Client: The target is amidophosphoribosyltransferase: MVERSKDWIRQAERDLAVAEDLLGAEDFEWSCFVAQQAAEKGIKAVLQRLNASAWGHSVFELMRIMSNKVEVNEELLNCARSLDRYYVPTRYPNGFESGSPYEYFTRRDAEDAIVCSRRIIEFCNGILA

The starting nanobody, numbered sequentially rather than by an antibody scheme, is: QLQLVESGGGLVQAGGSLRLSCTASGSAFLLGWFRQGPGKEREFVAYINFVSNKIYYADSVKGRFTISRDNAKNTLYLQMNSLKSEDTAVYYCAALTLEDGSINTVWGKGTRVTVSS

Predicted structure:
């Protein structure tokens, strides 16, 4: 029952650590993307625990669904909105073509993404504890 | 079920070389290598951005390690030359999978590298 919830949150924590490693390696685009993935998985872990719908890849939409069952402050909602900028299209490899403006990602973008993702994951861990 | 299988680890004397391989059992985007030394936190070693193909190395391994990817064989390689005792660690490969329109990070079980003096 909660086994899938525990798996989701463990994956979220691993993804956050990878995002931090990628920031250190100066791959800012992928740091941002993995930070978004971490937050998405963290919220899905909570939604799984709460027996709620966990569809999609929008951190903000998932956060809104979660907010129907737990109190979510404005800071977390703003973090979720910010992270949605880094969602990479999930349609097969063509969604990752060279047309992406990956060269315009900055260290600041990655740092902000990691801070937001960490806040969301810490909130999710507090609920799952 | 997707699995990442690392191989090529072992015992080697300082100054020696090893070549690590990581093969995915299914569709995956192979990313890079990370390692965890005794009593240490996991750290980045080498990474290939699967969109841009840009390659990144940790400063501690630059000039000694070379990462490469063979997409036809679904295999990621790490050539490790001029090995030092501080390179002793369990080496993990990481990949992304595409499942039902979702991207997920997956990790291998690791392969042990021991560099003796």
């Amino acid at each position: 029952m909660v086994e899938r919830s525990k798996d989701w949150i463990r994956q979220a924590e691993r993804d956050l650590a990878v995002a931090e490693d990628l920031l250190g390696a100066e791959d800012f685009e992928w740091s941002c993307f993995v930070a978004q993935q971490a937050a998405e998985k963290g919220i899905k872990a909570v939604l799984q625990r709460l027996n709620a719908s966990a569809w999609g890849h929008s951190v903000f939409e998932l956060m809104r669904i979660m907010s129907n069952k737990v109190e979510v402050n404005e800071e977390l909602l703003n973090c979720a909105r910010s992270l949605d900028r880094y969602y990479v299209p999930t349609r097969y490899p063509n969604g990752f073509e060279s047309g992406s403006p990956y060269e315009y990602f900055t260290r600041r973008d990655a740092e902000d993404a990691i801070v937001c993702s960490r806040r969301i994951i810490e909130f999710c861990n507090g609920i799952l504890a | 079920q997707l699995q990442l299988v690392e191989s090529g680890g072992g015992l080697v004397q300082a100054g020696g070389s090893l070549r690590l391989s990581c093969t995915a059992s299914g569709s995956a985007f192979l990313l890079g290598w990370f390692r965890q030394g005794p009593g240490k936190e996991r750290e980045f070693v080498a990474y290939i951005n699967f969109v841009s193909n840009k390659i990144y190395y940790a400063d501690s391994v630059k000039g000694r390690f070379t990462i490469s990817r063979d997409n036809a064989k679904n295999t990621l390689y790490l050539q490790m030359n001029s090995l030092k005792s501080e390179d002793t660690a369990v080496y993990y490969c990481a990949a992304l999978t595409l499942e039902d329109g979702s991207i997920n990070t997956v990790w291998g079980k690791g392969t042990r590298v021991t560099v003796s003096s």

Consultant: Every structure and binding effect we discuss is predicted by computation, and none is measured in a laboratory.

Client: What does F50W do in the binder's CDR2 loop?

Consultant: It underperforms the starting design in silico. Tryptophan enlarges an already aromatic side chain, but neither version has a reliable placement on the target, so contacts cannot explain the loss.

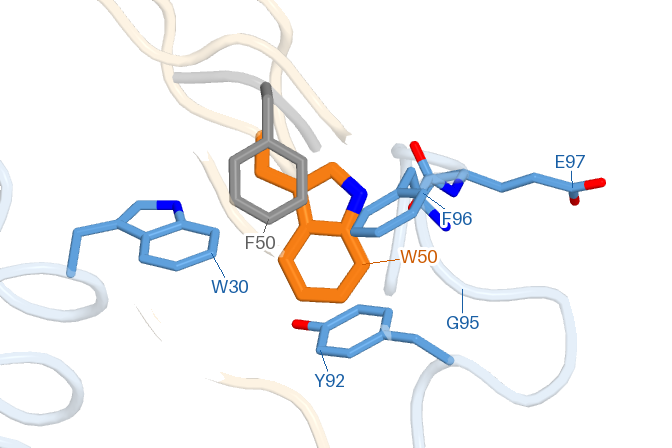
Binder edit F50W, with the old side chain gray, the new one orange, and target residues including W30, Y92 and F96 blue. The close-ups each come from a single predicted structure, whose polar contacts are dashed; the text follows the consensus of the predictions, so the two can differ.

Client: And I103R, in CDR3?

Consultant: This mutant is a poorer predicted binder than the start. A branched hydrocarbon becomes a long, positively charged side chain, though with both poses uncertain I cannot say what it meets.

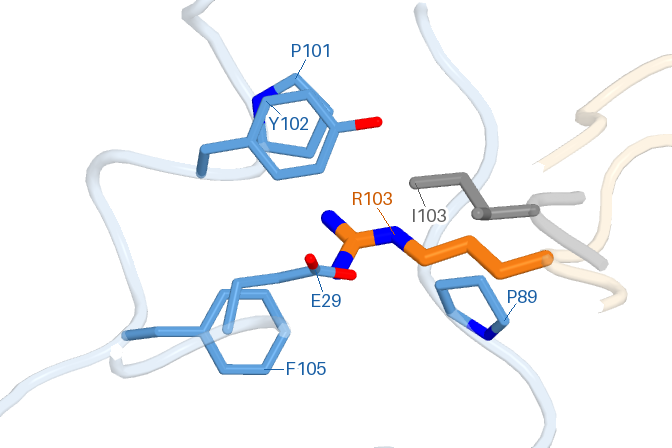
I103R, with the old binder laid onto the new pose, and target E29, P89 and Y102.

Client: What about Y47R, just before CDR2?

Consultant: It scores below the start. Arginine replaces an aromatic ring with a flexible, charged group, and the binding geometry remains unresolved.

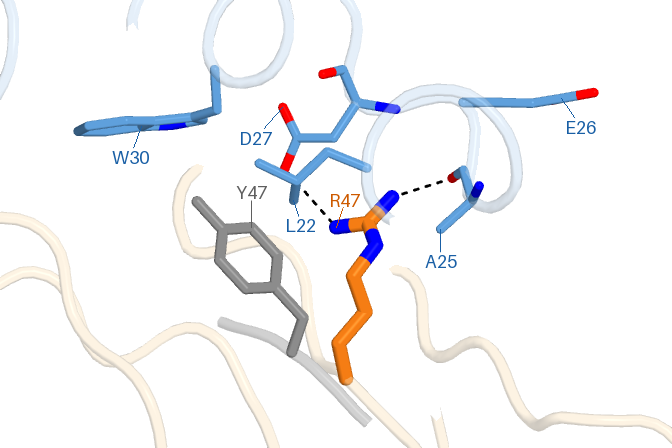
Y47R with target L22, A25, E26 and D27.

Client: Suppose the edit there is Y47F?

Consultant: It scores about level with the start, which remains the running best. Keeping the ring seems better tolerated than introducing arginine, but there is no trustworthy pose to show why.

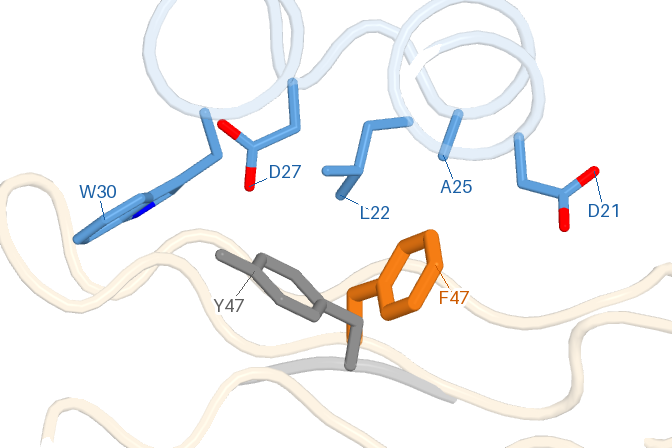
Y47F with target D21, L22, A25 and D27.

Client: How does N49M fare in CDR2?

Consultant: It is predicted to weaken binding. Methionine gives up the hydrogen-bonding amide for a longer, nonpolar chain. The complex is still too uncertain to identify a lost partner.

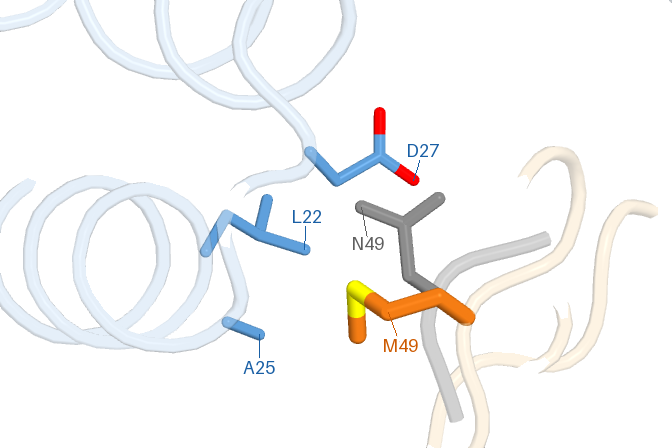
N49M, with the old binder overlaid on the new pose, and target L22, A25 and D27.

Client: What happens with T105S, near the end of CDR3?

Consultant: It outperforms the start by a wide margin in silico and becomes the running best. The binder now adopts a well-defined pose, with its S105 brushing target R14 and D15. Serine keeps threonine's hydroxyl and drops its methyl group, which may let the loop settle against that helix. Such light contacts alone do not explain so large a gain.

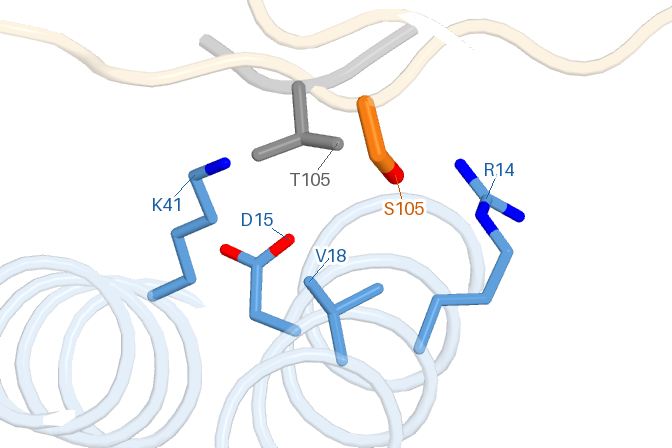
T105S with target R14, D15, V18 and K41.

Client: With T105S carried forward, what do L96V and I103L do together in CDR3?

Consultant: The pair scores below the running best. Binder L96 rests against target V18, whereas valine meets W30 and V34. At binder position 103, leucine keeps the contacts with target W30, F33 and Q37 and the backbone hydrogen bonds to Q37 and K41, but exchanges V34 and V88 for P89.

Nearby, hydrogen bonds form to target Y87, H57 and K41, while binder D100 loses its backbone bond to H57. The original hydrophobic shapes may fit better, but neither edit can be blamed alone.

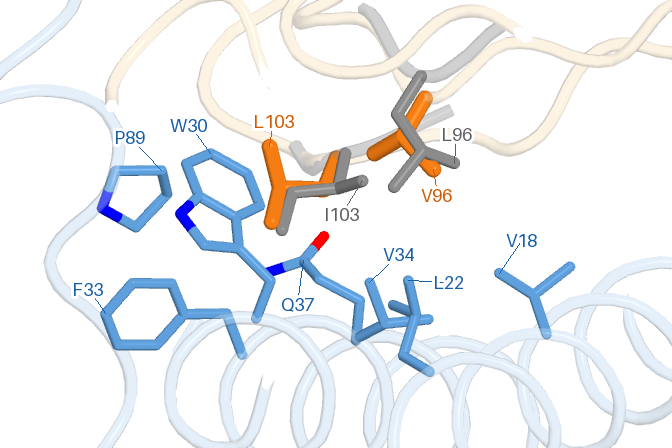
L96V and I103L with target V18, W30, F33, V34 and P89.

Client: What about S102D combined with I103V?

Consultant: That mutant is expected to be a far weaker binder. Binder S102 only grazes target Q37, E40 and H57, and aspartate puts a negative charge close to the negative E40. The shorter valine retains the backbone bonds but loses packing against target W30, V34 and V88. New contacts with target Y92 and P93 do not compensate. Repulsion and lost packing are both plausible causes, and this pair cannot separate them.

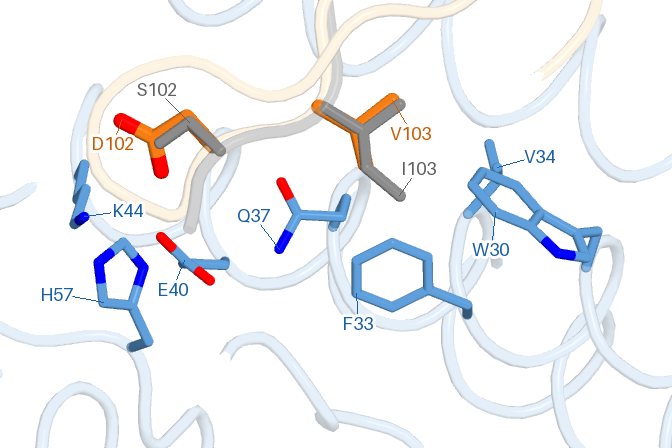
S102D and I103V with target W30, F33, Q37 and E40.

Client: How does Y47F behave now that the binder carries S105?

Consultant: Here it underperforms the running best in silico. Binder Y47 lies against target L22 and A25 and hydrogen-bonds to D27. Phenylalanine touches all three but lacks the hydroxyl for that bond. Elsewhere, binder L30 loses target W30, and binder V51 gains target Y92. The hydroxyl appears useful in this pose, although removing it makes little difference in the poorly placed starting design.

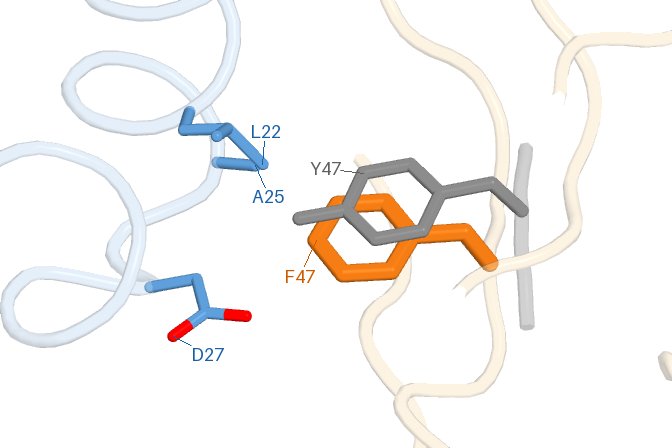
Y47F with target L22, A25 and D27.

Client: What does L30E do in CDR1?

Consultant: It is predicted to weaken binding sharply. Binder L30 nestles against target L22 and W30, and with glutamate the complex no longer has a dependable pose. A carboxylate is costly to remove from water, so it probably suits this nonpolar patch badly.

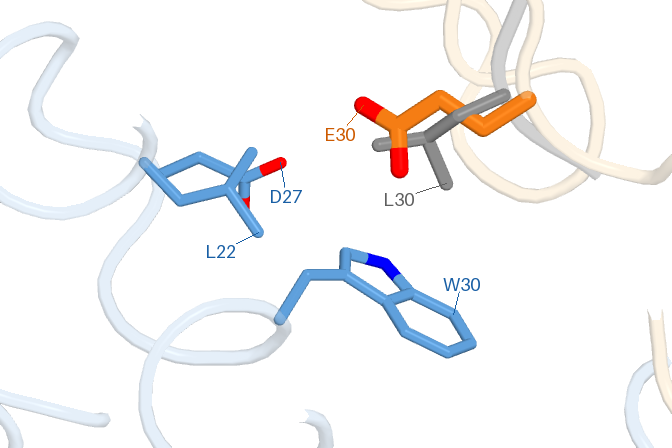
L30E with target L22, D27 and W30.

Client: And G101I, in the middle of CDR3?

Consultant: The mutant scores far below the running best. Binder G101 hydrogen-bonds through its backbone to target Q37, while isoleucine leaves the whole placement uncertain. Glycine allows tight turns and close approaches that a branched side chain resists, and the loop may depend on that freedom.

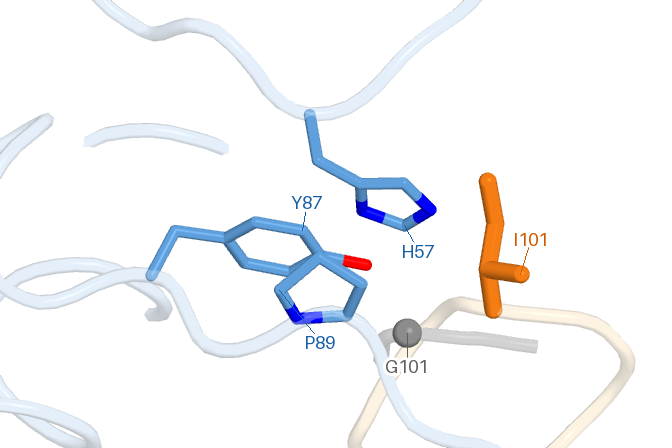
G101I with target H57, Y87 and P89.

Client: How about N104Y, further along that loop?

Consultant: It is a poorer predicted binder. Binder N104 makes only glancing contact with target K41, whereas tyrosine lies against Q11 and K41. Binder S105 also gains hydrogen bonds to target Q11 and D15. However, binder D100 loses its backbone bond to target H57, and binder I103 loses target V34. The large ring may shift the loop at a cost that outweighs the added contacts.

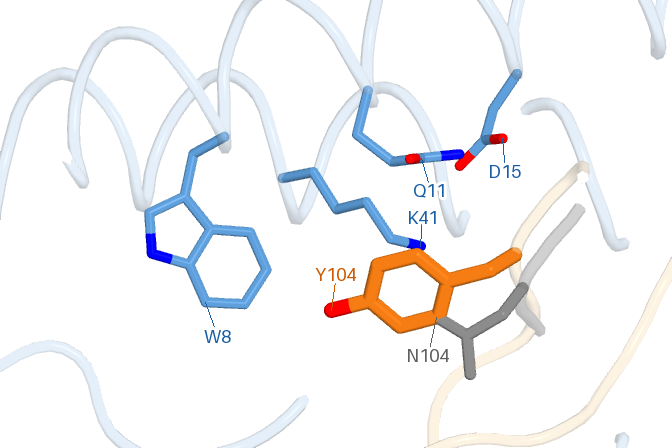
N104Y with target W8, Q11, D15 and K41.

Client: What comes of K54F, in CDR2?

Consultant: It underperforms badly in silico. Binder K54 has no consistent partner on the target, and phenylalanine picks up target Y102. That contact does not explain the drop, though replacing a charged side chain with a hydrophobic ring may carry costs of its own.

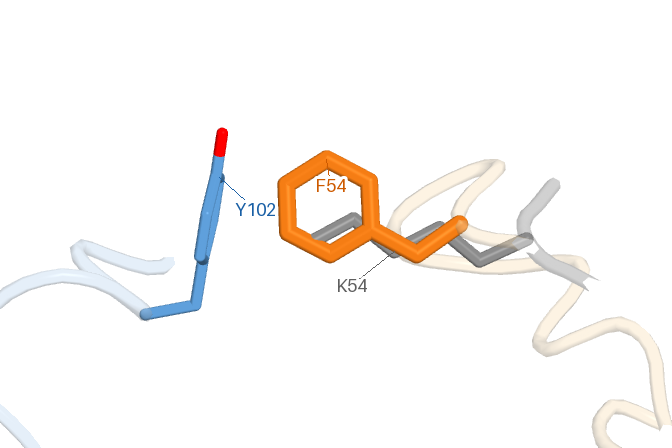
K54F with target Y102.

Client: What about S102G together with N104T, in CDR3?

Consultant: This pair is predicted to strengthen binding, and the mutant becomes the running best. Glycine at binder position 102 still skims target Q37 and H57 but no longer E40. Threonine at 104 replaces a faint contact with target K41 with a hydrogen bond to Q11.

Their neighbours adjust too. Binder L96 gains target W30 and V34, binder I103 lets go of target F33 and V34, and the backbone bond to target H57 passes from binder D100 to G101. A more flexible turn and a compact polar side chain may both help, but the credit belongs to the pair.

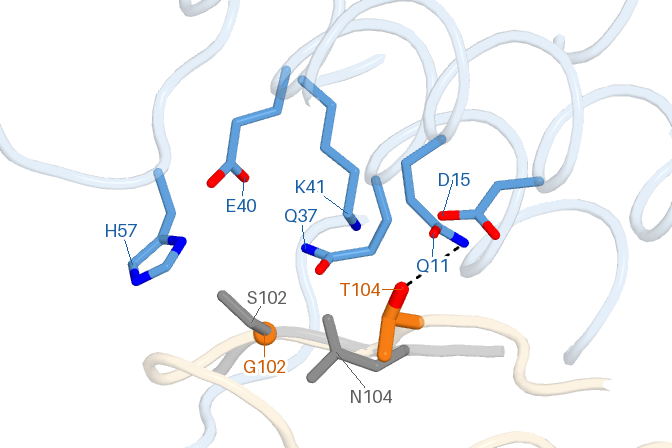
S102G and N104T with target Q11, Q37, K41 and H57.

Client: Building on that mutant, what does D100R do in CDR3?

Consultant: It is expected to be a weaker binder. Binder D100 forms a salt bridge with target R4, and arginine puts two positive charges together instead. The new side chain does lean on target W8, and binder L96 picks up target V18, but the charge reversal probably costs more than this packing returns.

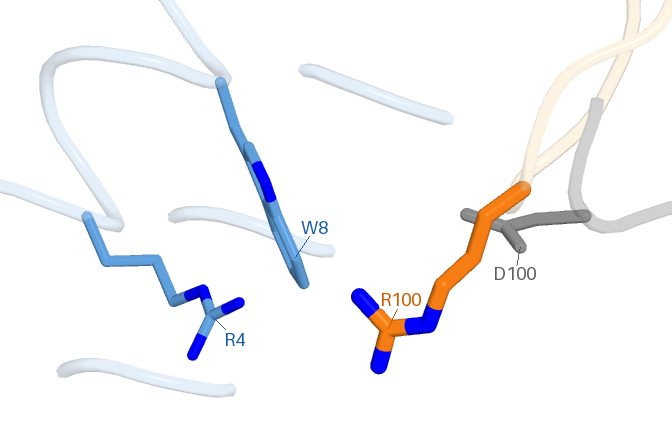
D100R with target R4 and W8.

Client: And L98D, in the same loop?

Consultant: It scores above the running best and is carried forward. Binder L98 simply rests against target T90, whereas aspartate hydrogen-bonds to it. Binder F29 also comes into contact with T90, and binder G101 trades its bond to target H57 for a backbone-to-backbone bond with T90. A short hydrogen-bond acceptor seems to suit this polar spot, perhaps letting the two loops draw closer.

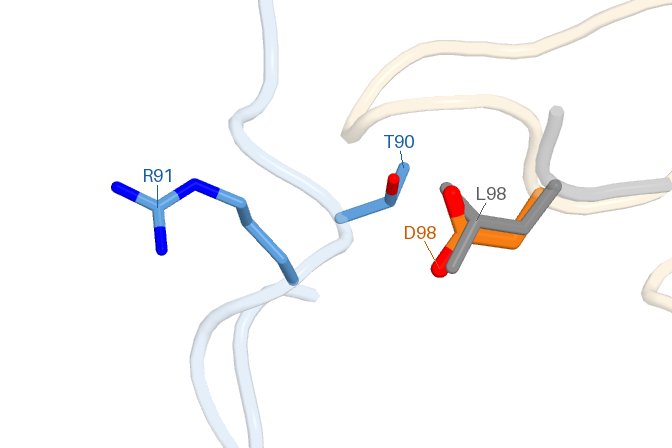
L98D with target T90 and R91.

Client: Which design comes out best overall?

Consultant: The one carrying L98D, S102G, N104T and T105S, a far better predicted binder than the start, with a confidently modelled interface. Its sequence is: QLQLVESGGGLVQAGGSLRLSCTASGSAFLLGWFRQGPGKEREFVAYINFVSNKIYYADSVKGRFTISRDNAKNTLYLQMNSLKSEDTAVYYCAALTDEDGGITSVWGKGTRVTVSS

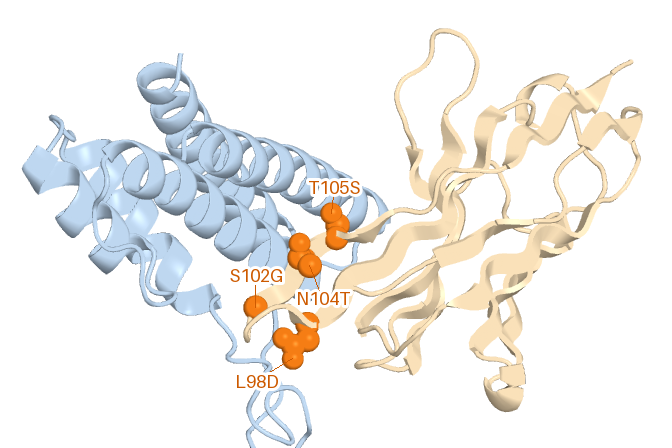
The whole final complex, with the target pale blue, the binder pale orange and the side chains that differ from the start as orange spheres.

Client: So what does this target want from a binder?

Consultant: The predictions favor hydrophobic cover for target V18, L22, W30 and V34, supplied by binder F29, L30, V51, L96, I103 and W107. Beside that patch, binder F44, Y47 and Y56 set aromatic rings against target A25. Polar partners complete that side, with binder Y47 and N49 bonding to target D27 and binder R42 pairing with target D21. Several of these positions are never edited, so their roles rest on the modelled structure alone.

In CDR3, the predictions favor small polar side chains and a flexible turn. Binder D98 bonds to target T90, binder T104 to target Q11, and binder S105 to target Q11 and D15. Glycines at binder positions 101 and 102 may help the backbone reach target T90, Q37 and K41.

They disfavor charge at binder position 30, bulk at 101 or 104, phenylalanine at 54, and loss of the Y47 hydroxyl once the pose is established. Like charge near target R4 also looks unfavorable, as it may be near E40. Extra contacts alone do not make a better predicted binder, so each edit needs weighing against what its neighbours lose.